# Making an antibody Fv bind a Burkholderiales metal-binding protein better

The target is a metal-binding protein from Burkholderiales, and the sequence may be just one domain of it.

Target sequence: MSALIICTTCADGQGQALLEAVENEALARDWLLPVRGQACMAACKQSCTAALQGPGKHSYLFGQLAPDAASVDALLSVAAQHSEPGDGLLAWDRRPDRLKGGLVARLPPLGL

Starting binder, an antibody Fv (HC is the heavy chain, LC the light chain, each numbered straight through from 1): VH: QVQLTESGPGLVAPSQSLSITCTVSGFSLTRYAVHWVRQPPGKGLEWLVVITSNGNIYYNSALKSRLSISKDNSKSQVFLKMNSLQTDDTAMYYCARGATMAYWGQGTTLTVSS VL: DIELTQSPATLSVTPGDSVSLSCRASQSVEEFLHWYQQKSHESPRLLIKYEDQLMSGIPSRFSGSGSGTDFTLSINSVETEDFGMYFCQQLANRTSTFGGGTKLEIK

Folding the sequences together gives this model.
Amino acid sequence: MSALIICTTCADGQGQALLEAVENEALARDWLLPVRGQACMAACKQSCTAALQGPGKHSYLFGQLAPDAASVDALLSVAAQHSEPGDGLLAWDRRPDRLKGGLVARLPPLGL
Amino acid sequence: QVQLTESGPGLVAPSQSLSITCTVSGFSLTRYAVHWVRQPPGKGLEWLVVITSNGNIYYNSALKSRLSISKDNSKSQVFLKMNSLQTDDTAMYYCARGATMAYWGQGTTLTVSS
Amino acid sequence: DIELTQSPATLSVTPGDSVSLSCRASQSVEEFLHWYQQKSHESPRLLIKYEDQLMSGIPSRFSGSGSGTDFTLSINSVETEDFGMYFCQQLANRTSTFGGGTKLEIK
């Protein structure tokens, strides 16, 4: 399954706030999503960053996020898409606007 | 600063009903879930119920017939009611915030005794 | 309902010892397993969420491991402040359960 990872140390606590907002909105949507915190992902200039990873899947790093409804909704949307069967490639036309301009990195699946 | 404070009647007779309130500050009930957990004296923790940010409710199945939960977002209060109290409902009652329950109140003691 | 069985019920150790506390689930809870510490007369404190994520402010001598049905909380070099009760909690369905607890006490 896919993991959503949120940097907790950037932006004066906004990363921790984003983590908590995503966890609570997932629960409100009846979705048990294991959101993981990471103390540093070395992308502080991108202010509030989040990553998607999973076995056999492309990895993504998104920046320019905030603990607001648009960022939370966008992250949950791509987490659901990334969790679908397949290699985790997020189609451009299915990617929320919030995440189209803020992509920091996309990496191929591990081990191939 | 996130705070949760439980308040309740302290002492209640058997067969009566419990009503306890969790008053919160430093966050909005429209953004975070709140749970209730109890702990009988000298015993472990028992999860009771959650009310989610958008008002969905999930109960401990063993206690569901006796529990109800509601909230008033504008007053920042969550309300727990439990009917048909017995002496083994004597416990510390806690409220806790978040999907992963990272923030807890200090608890309020309920004693069920004649 | 998912039952959580913690063992041992009581663990007596000397400060400086390293210990492991077990939590076993009656069915898979995936990674939705959390660990709490509770000292006398205090509220529970979340130590580790999602099996191995150490909460901010918790000493690095605490760690979590395991998967599915078998989980371990480890304390490397126990300190006097670590004595108390430890509970595991599953949140793998819309509802939750706690384990019965392990008491960590001074030998």

All structures and binding outcomes here are computed from models, and nobody has tested them at the bench.

## 1. CDR-H1, CDR-H2 and CDR-L3

Note on HC Tyr32→Glu + HC Thr52→Arg + LC Ala92→Leu + LC Arg94→Ile: predicted binding goes down, by a wide margin. The baseline stays the starting design.

There, HC Tyr32 lies against target Glu20 and Asn24, HC Thr52 touches target Leu27, and LC Arg94 forms a salt bridge with target Asp30. LC Ala92 only grazes target Leu32. The model can't place the candidate reliably, so it has no new contacts to read. A likely factor is charge: Glu32 would sit near an acidic target residue, while Ile94 can't pair with Asp30. The four mutations can't be separated, though.

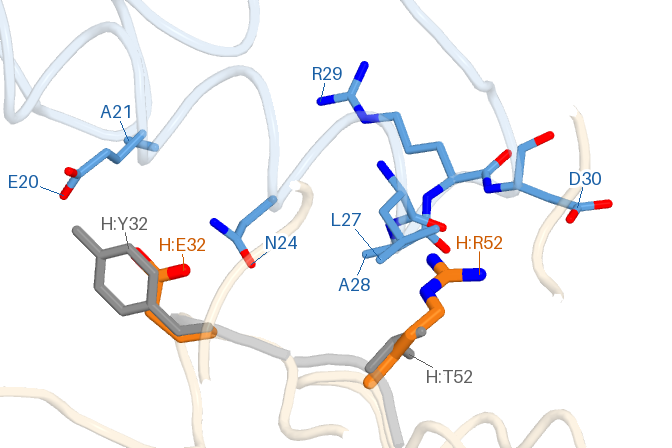
HC Thr52→Arg and HC Tyr32→Glu laid onto the earlier design's pose, near target Glu20, Asn24, Leu27 and Asp30; old side chains are gray, new ones orange and target residues blue. In every panel, a dashed line is a polar contact in that particular model; the discussion ignores those that don't recur across predictions.

## 2. CDR-H1 and CDR-H2

Carrying HC Tyr32→Phe + HC Tyr58→Arg, the binder is predicted to bind better than the running best. Both mutations go into the new baseline.

HC Tyr58 hydrogen-bonds to target Asp30; Arg58 makes a salt bridge with it instead. HC Phe32 keeps the contact with target Asn24 but loses the one with Glu20. Elsewhere, HC Thr52 now also touches target Ala28, and LC Tyr50 trades its contact with target Pro34 for a hydrogen bond to Glu23. The plausible gain is at position 58, where a positive charge meets a negative one, but the two mutations come as a pair.

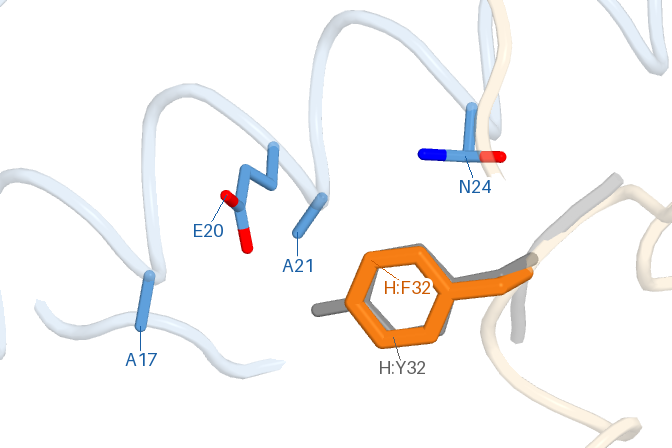
HC Tyr32→Phe beside target Glu20 and Asn24.

## 3. CDR-H2 and CDR-L1

The next candidate puts HC Ser53→Ala + HC Asn56→Arg + LC Glu30→Met on the baseline. Toward the target, it is predicted to be neither clearly stronger nor clearly weaker. The baseline stays.

HC Asn56 uses its side chain to hydrogen-bond to the backbone of target Ala28. Arg56 reaches target Asp30 instead and forms a salt bridge, but LC Arg94 loses its own salt bridge with that same Asp30. That exchange may be why the extra charge brings no net gain. Ala53 gives up Ser53's slight contacts, while LC Met30 settles against target Met1.

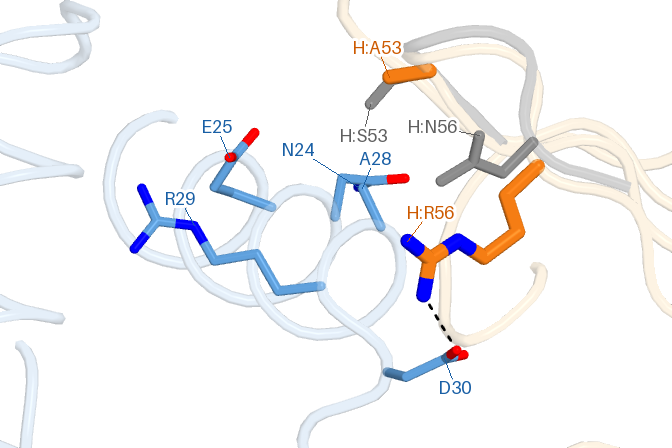
HC Asn56→Arg and HC Ser53→Ala near target Asn24, Glu25, Ala28 and Asp30.

## 4. CDR-H1 and CDR-L3

Once HC Arg31→Leu + LC Ala92→Val is in the sequence, predicted affinity is about unchanged. Neither mutation is carried forward.

In the baseline, HC Arg31 only skims target Asn24 and Pro67. Leu31 still skims Asn24 but no longer reaches Pro67. LC Val92 makes a fuller contact with target Leu32 than Ala92 does. With so little at stake at position 31, losing its charge probably costs little here.

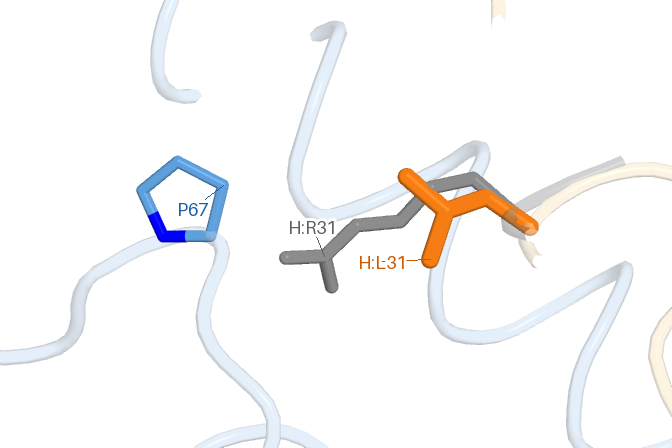
HC Arg31→Leu near target Pro67.

## 5. CDR-H1, CDR-H3 and CDR-L2

Tagged HC Phe32→Leu + HC Ala99→Leu + LC Asp52→Glu; the binder is now predicted to bind the target far less readily. The baseline is unchanged.

HC Ala99 sits against target Glu23, Asn24 and Leu27, and its backbone hydrogen-bonds to Asn24. HC Phe32 rests on Asn24, and LC Asp52 forms a salt bridge with target Arg36. None of the replacements gets a dependable placement. Leu99 is bulkier than Ala at a close-contact position, which may be the trouble, but the other two mutations could also contribute.

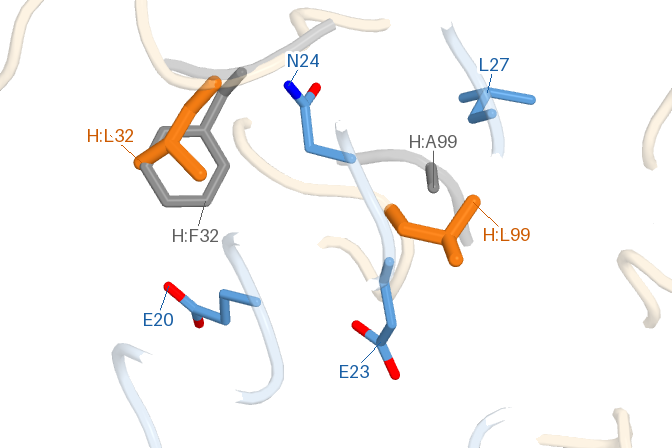
HC Ala99→Leu and HC Phe32→Leu near target Glu20, Glu23, Asn24 and Leu27.

## 6. CDR-H1, CDR-H2 and CDR-L3

Note on HC Arg31→Lys + HC Ser53→Ile + LC Ser96→Tyr: predicted binding goes up. All three mutations join the baseline.

HC Ile53 turns a glancing contact into a solid one with target Asn24. LC Tyr96 begins to graze target Leu27, where Ser96 had no steady contact. HC Lys31 keeps the positive charge and still skims Asn24. There are losses too: HC Phe32 no longer rests on Asn24, and LC Tyr50 drops its hydrogen bond to Glu23. The larger side chain at 53 may pay for them, although nothing isolates it.

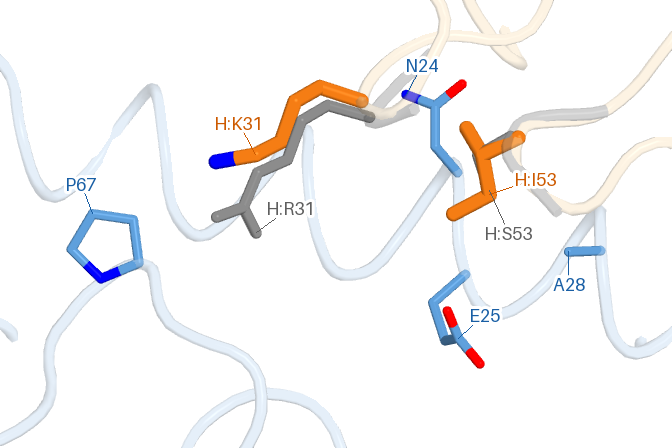
HC Ser53→Ile and HC Arg31→Lys near target Asn24, Glu25, Ala28 and Pro67.

## 7. CDR-H2, CDR-H3 and CDR-L3

Carrying HC Arg58→Lys + HC Ala99→Asn + LC Arg94→Ile, the binder is predicted to bind much worse than the running best. The baseline stays put.

HC Arg58 and LC Arg94 both form salt bridges with target Asp30. Lys58 keeps the charge, but Ile94 removes it. Asn99 is larger and more polar than the Ala that touches target Glu23, Asn24 and Leu27. Again the model offers no reliable placement. Losing charge at LC 94 and adding size at HC 99 are both reasonable suspects, and this candidate can't tell them apart.

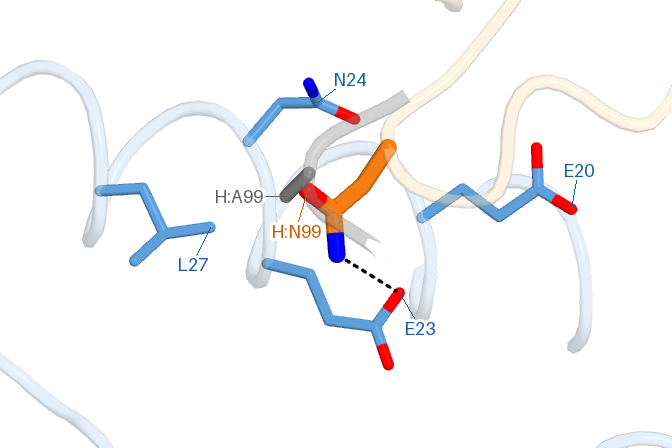
HC Ala99→Asn near target Glu20, Glu23, Asn24 and Leu27.

## 8. CDR-H3, CDR-L1 and CDR-L2

Here the baseline takes on HC Thr100→Ser + LC Phe32→Arg + LC Asp52→Pro. Toward the target, it is predicted to be about as strong as before. The baseline is kept.

LC Phe32 touches target Leu32, Leu33 and Pro34. Arg32 keeps Pro34 and adds a side-chain hydrogen bond to the backbone of target Leu32. LC Pro52 loses the salt bridge with target Arg36, and LC Glu31 and Gln53 lose contacts with Pro34 and Arg36. HC Ser100 grazes target Glu23 just as Thr100 does. The new hydrogen bond may offset some of the losses, but the contacts don't fully explain the tie.

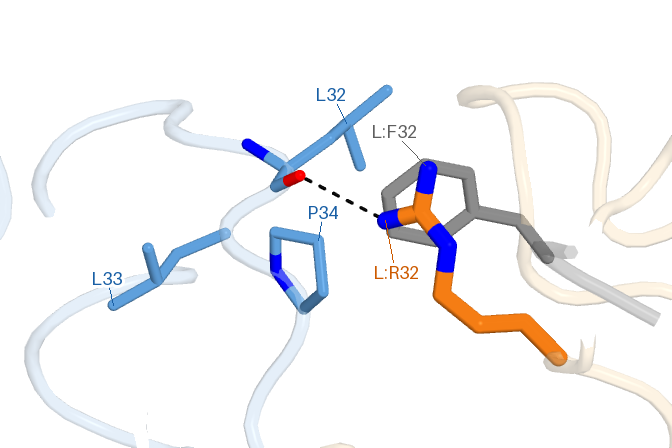
LC Phe32→Arg near target Leu32, Leu33 and Pro34.

## 9. CDR-L1, CDR-L2 and CDR-L3

Once LC Phe32→Leu + LC Tyr50→Phe + LC Arg94→Lys + LC Tyr96→Phe is in the sequence, affinity is predicted to be higher. All four mutations enter the baseline.

LC Phe50 now rests firmly on target Pro34, which Tyr50 only grazes. LC Phe96 moves from skimming target Leu27 to a real contact with target Leu32, and LC Leu91 joins it there. LC Leu32 keeps target Leu32 and Pro34 but gives up Leu33. LC Lys94 preserves the salt bridge with Asp30, and LC Gln53 gains a hydrogen bond to the backbone of target Val35. More nonpolar contact with a greasy patch is the likely reason, shared among the mutations.

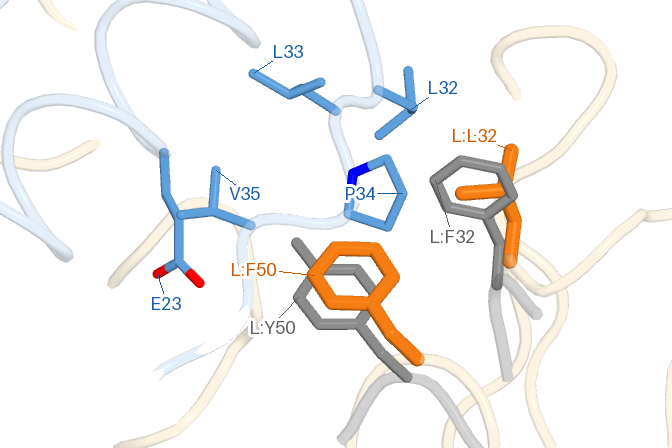
LC Phe32→Leu and LC Tyr50→Phe near target Glu23, Leu32, Leu33, Pro34 and Val35.

## 10. CDR-H2 and all three light-chain CDRs

Tagged HC Asn56→Lys + LC Leu32→Met + LC Phe50→Tyr + LC Leu91→Phe; the binder is now predicted to bind the target less readily. The baseline stays.

HC Lys56 swaps its hydrogen bond to the backbone of target Ala28 for a salt bridge with Asp30. LC Tyr50 leaves Pro34 for a hydrogen bond to Glu23 and contact with Val35. LC Met32 keeps Pro34 but loses target Leu32. LC Phe91 and the unchanged LC Phe96 both shift from target Leu32 to Leu27. Losing that shared nonpolar contact at Leu32 probably hurts.

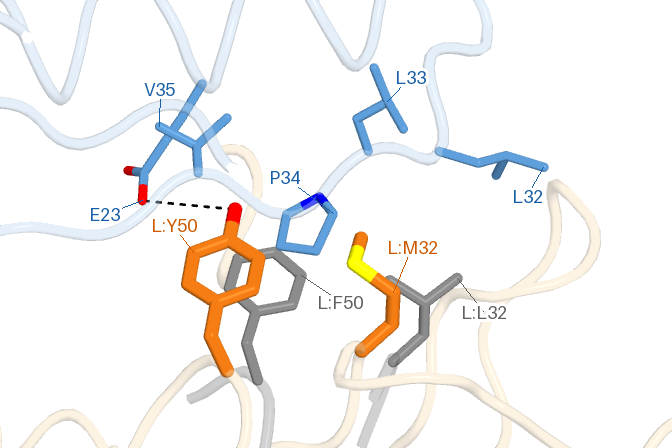
LC Phe50→Tyr and LC Leu32→Met near target Glu23, Leu32, Pro34 and Val35.

## 11. CDR-H1 and CDR-L2

Note on HC Ala33→Val + LC Phe50→Met: predicted binding goes down, heavily. Neither mutation is kept.

HC Val33 keeps its backbone hydrogen bond to target Asn24 and adds contact with Asn24 and Leu27. LC Met50, however, loses Pro34 and only skims Val35 and Arg36. Other losses include the salt bridge between HC Arg97 and target Glu20, and LC Gln53's hydrogen bond to the backbone of Val35. The extra bulk of Val may disturb its surroundings, but the pair can't be untangled.

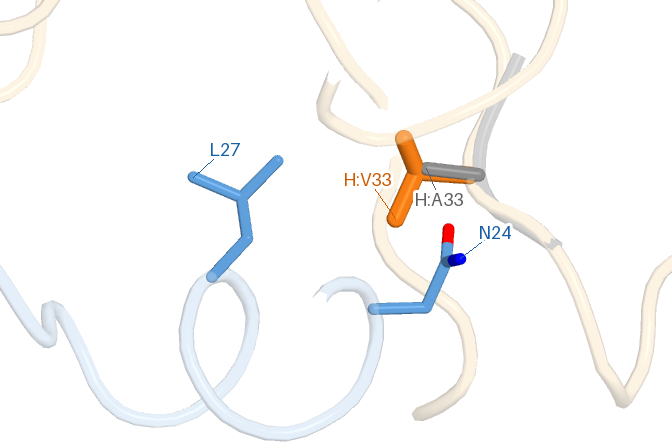
HC Ala33→Val near target Asn24 and Leu27.

## 12. CDR-H1, CDR-H3 and CDR-L1

Carrying HC Lys31→Leu + HC Gly98→Asn + LC Glu31→Tyr, the binder is predicted to bind worse than the running best. The baseline is unchanged.

HC Asn98 gains a hydrogen bond to target Asn24, but neighboring HC Ala99 loses both its backbone hydrogen bond to that residue and its contact with it. LC Tyr31 keeps Pro34 and adds target Arg36. HC Leu31 skims Asn24, as Lys31 does. The new contact at 98 perhaps comes at the expense of the better ones at 99.

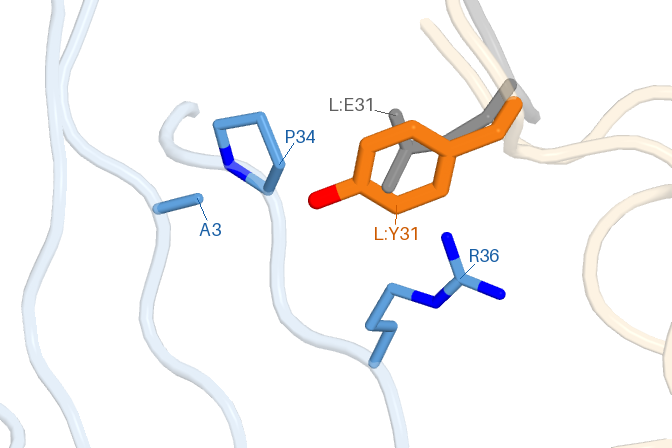
LC Glu31→Tyr near target Pro34 and Arg36, with the old binder laid onto the new pose.

## 13. CDR-H1 and CDR-L1

This candidate is the baseline plus HC Phe32→Gly + LC Glu31→Leu. Toward the target, it is predicted to be the weaker binder. The baseline stays.

HC Phe32 rests on target Glu20, while Gly32 has no side chain to do so and just grazes Asn24. LC Leu31 loses Glu31's contact with target Pro34. HC Tyr103 gains a hydrogen bond to Glu20, which evidently doesn't make up the difference in the model. The missing aromatic ring is a likely contributor.

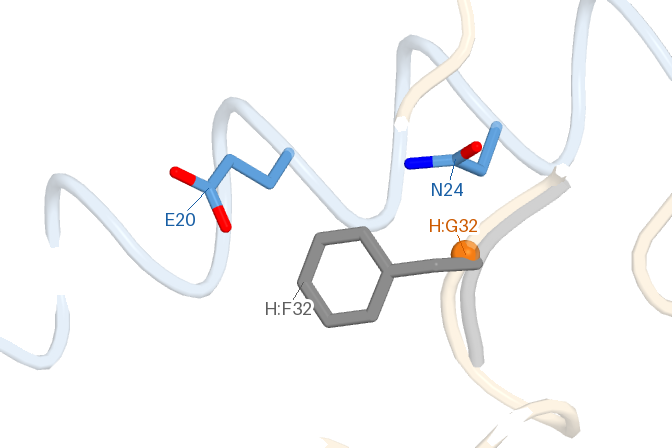
HC Phe32→Gly near target Glu20 and Asn24.

## 14. CDR-H2 and CDR-L2

Once HC Thr52→Tyr + LC Asp52→Glu is in the sequence, affinity is predicted to be far lower. The baseline is retained.

HC Thr52 nestles against target Leu27 and Ala28, and LC Asp52 holds its salt bridge with target Arg36. With the mutations, the model finds no trustworthy arrangement. Tyr is much larger than Thr, so crowding at HC 52 is a fair guess. LC Glu52 keeps the charge on a longer side chain, and its share of the damage is unknown.

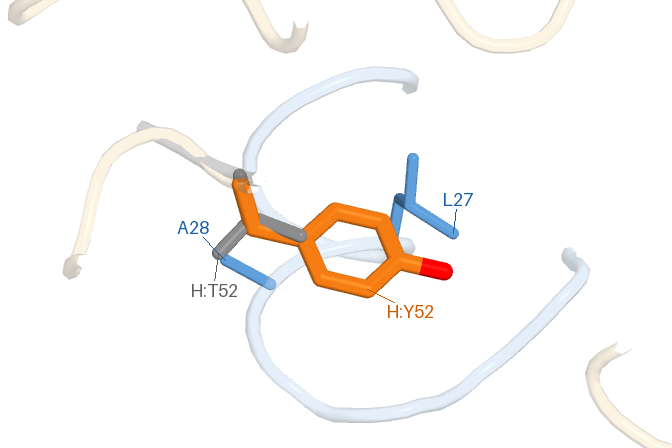
HC Thr52→Tyr laid onto the earlier design's pose, near target Leu27 and Ala28.

## 15. CDR-H2 and CDR-L2

Tagged HC Asn56→Lys + LC Phe50→Tyr; the binder is predicted to bind the target about as before. The baseline doesn't change.

HC Lys56 keeps the hydrogen bond to the backbone of target Ala28 and adds a salt bridge with Asp30. LC Tyr50 keeps Phe50's contact with Pro34. Asp30 already has two positive partners, so a third may add little. Candidate 10 carries this same pair on the same baseline, so its predicted drop seems to depend on LC Leu32→Met, LC Leu91→Phe or both.

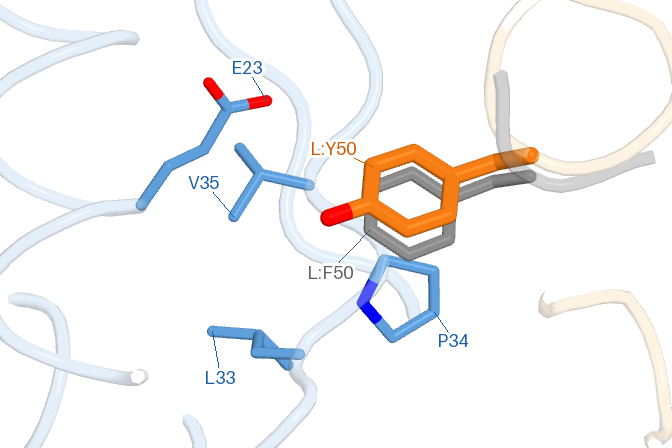
LC Phe50→Tyr near target Glu23, Leu33, Pro34 and Val35.

## The best design

The overall best is candidate 9, predicted to bind far better than the starting design. It carries HC Arg31→Lys, Tyr32→Phe, Ser53→Ile and Tyr58→Arg, plus LC Phe32→Leu, Tyr50→Phe, Arg94→Lys and Ser96→Phe.

Final sequence: VH: QVQLTESGPGLVAPSQSLSITCTVSGFSLTKFAVHWVRQPPGKGLEWLVVITINGNIRYNSALKSRLSISKDNSKSQVFLKMNSLQTDDTAMYYCARGATMAYWGQGTTLTVSS VL: DIELTQSPATLSVTPGDSVSLSCRASQSVEELLHWYQQKSHESPRLLIKFEDQLMSGIPSRFSGSGSGTDFTLSINSVETEDFGMYFCQQLANKTFTFGGGTKLEIK

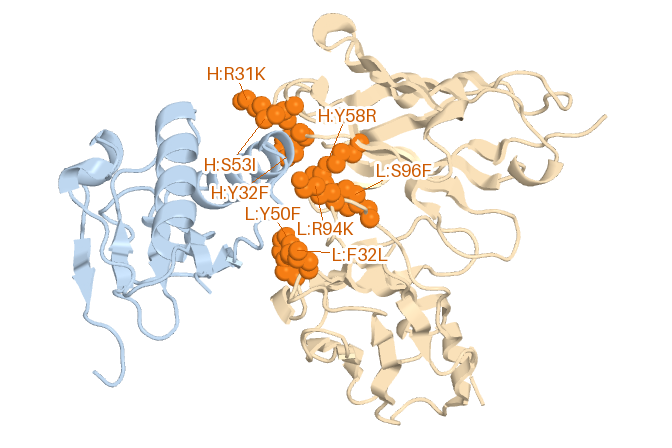
The whole final complex, with the target in pale blue, the binder in pale orange and the side chains that differ from the start as orange spheres.

## What this target wants from a binder

The predictions favor positive charge facing target Asp30: Arg at HC 58 and Arg or Lys at LC 94. Ile at LC 94 appears only in candidates that fall far behind, though always with other mutations. Further charge at HC 56 brings no predicted gain.

Around target Leu32 and Pro34, they favor nonpolar side chains: Leu at LC 32 and 91, and Phe at LC 96. At LC 50, Phe and Tyr look interchangeable, while Met appears only in a much weaker pair. LC 32 is not strictly nonpolar, since Arg there is part of a tie.

Along the target helix, small residues look safest at HC 33, 52 and 99, where every larger replacement tried belongs to a candidate predicted to be far worse. An aromatic at HC 32 and Ile at HC 53 also look favorable. HC 31 seems tolerant.

LC Asp52 is less settled: Glu appears in two steep drops, yet Pro, which abandons the salt bridge with Arg36, is part of a tie. HC Arg97 and LC Lys49, which pair with target Glu20 and Glu23, are never mutated, so keeping them is prudent rather than proven.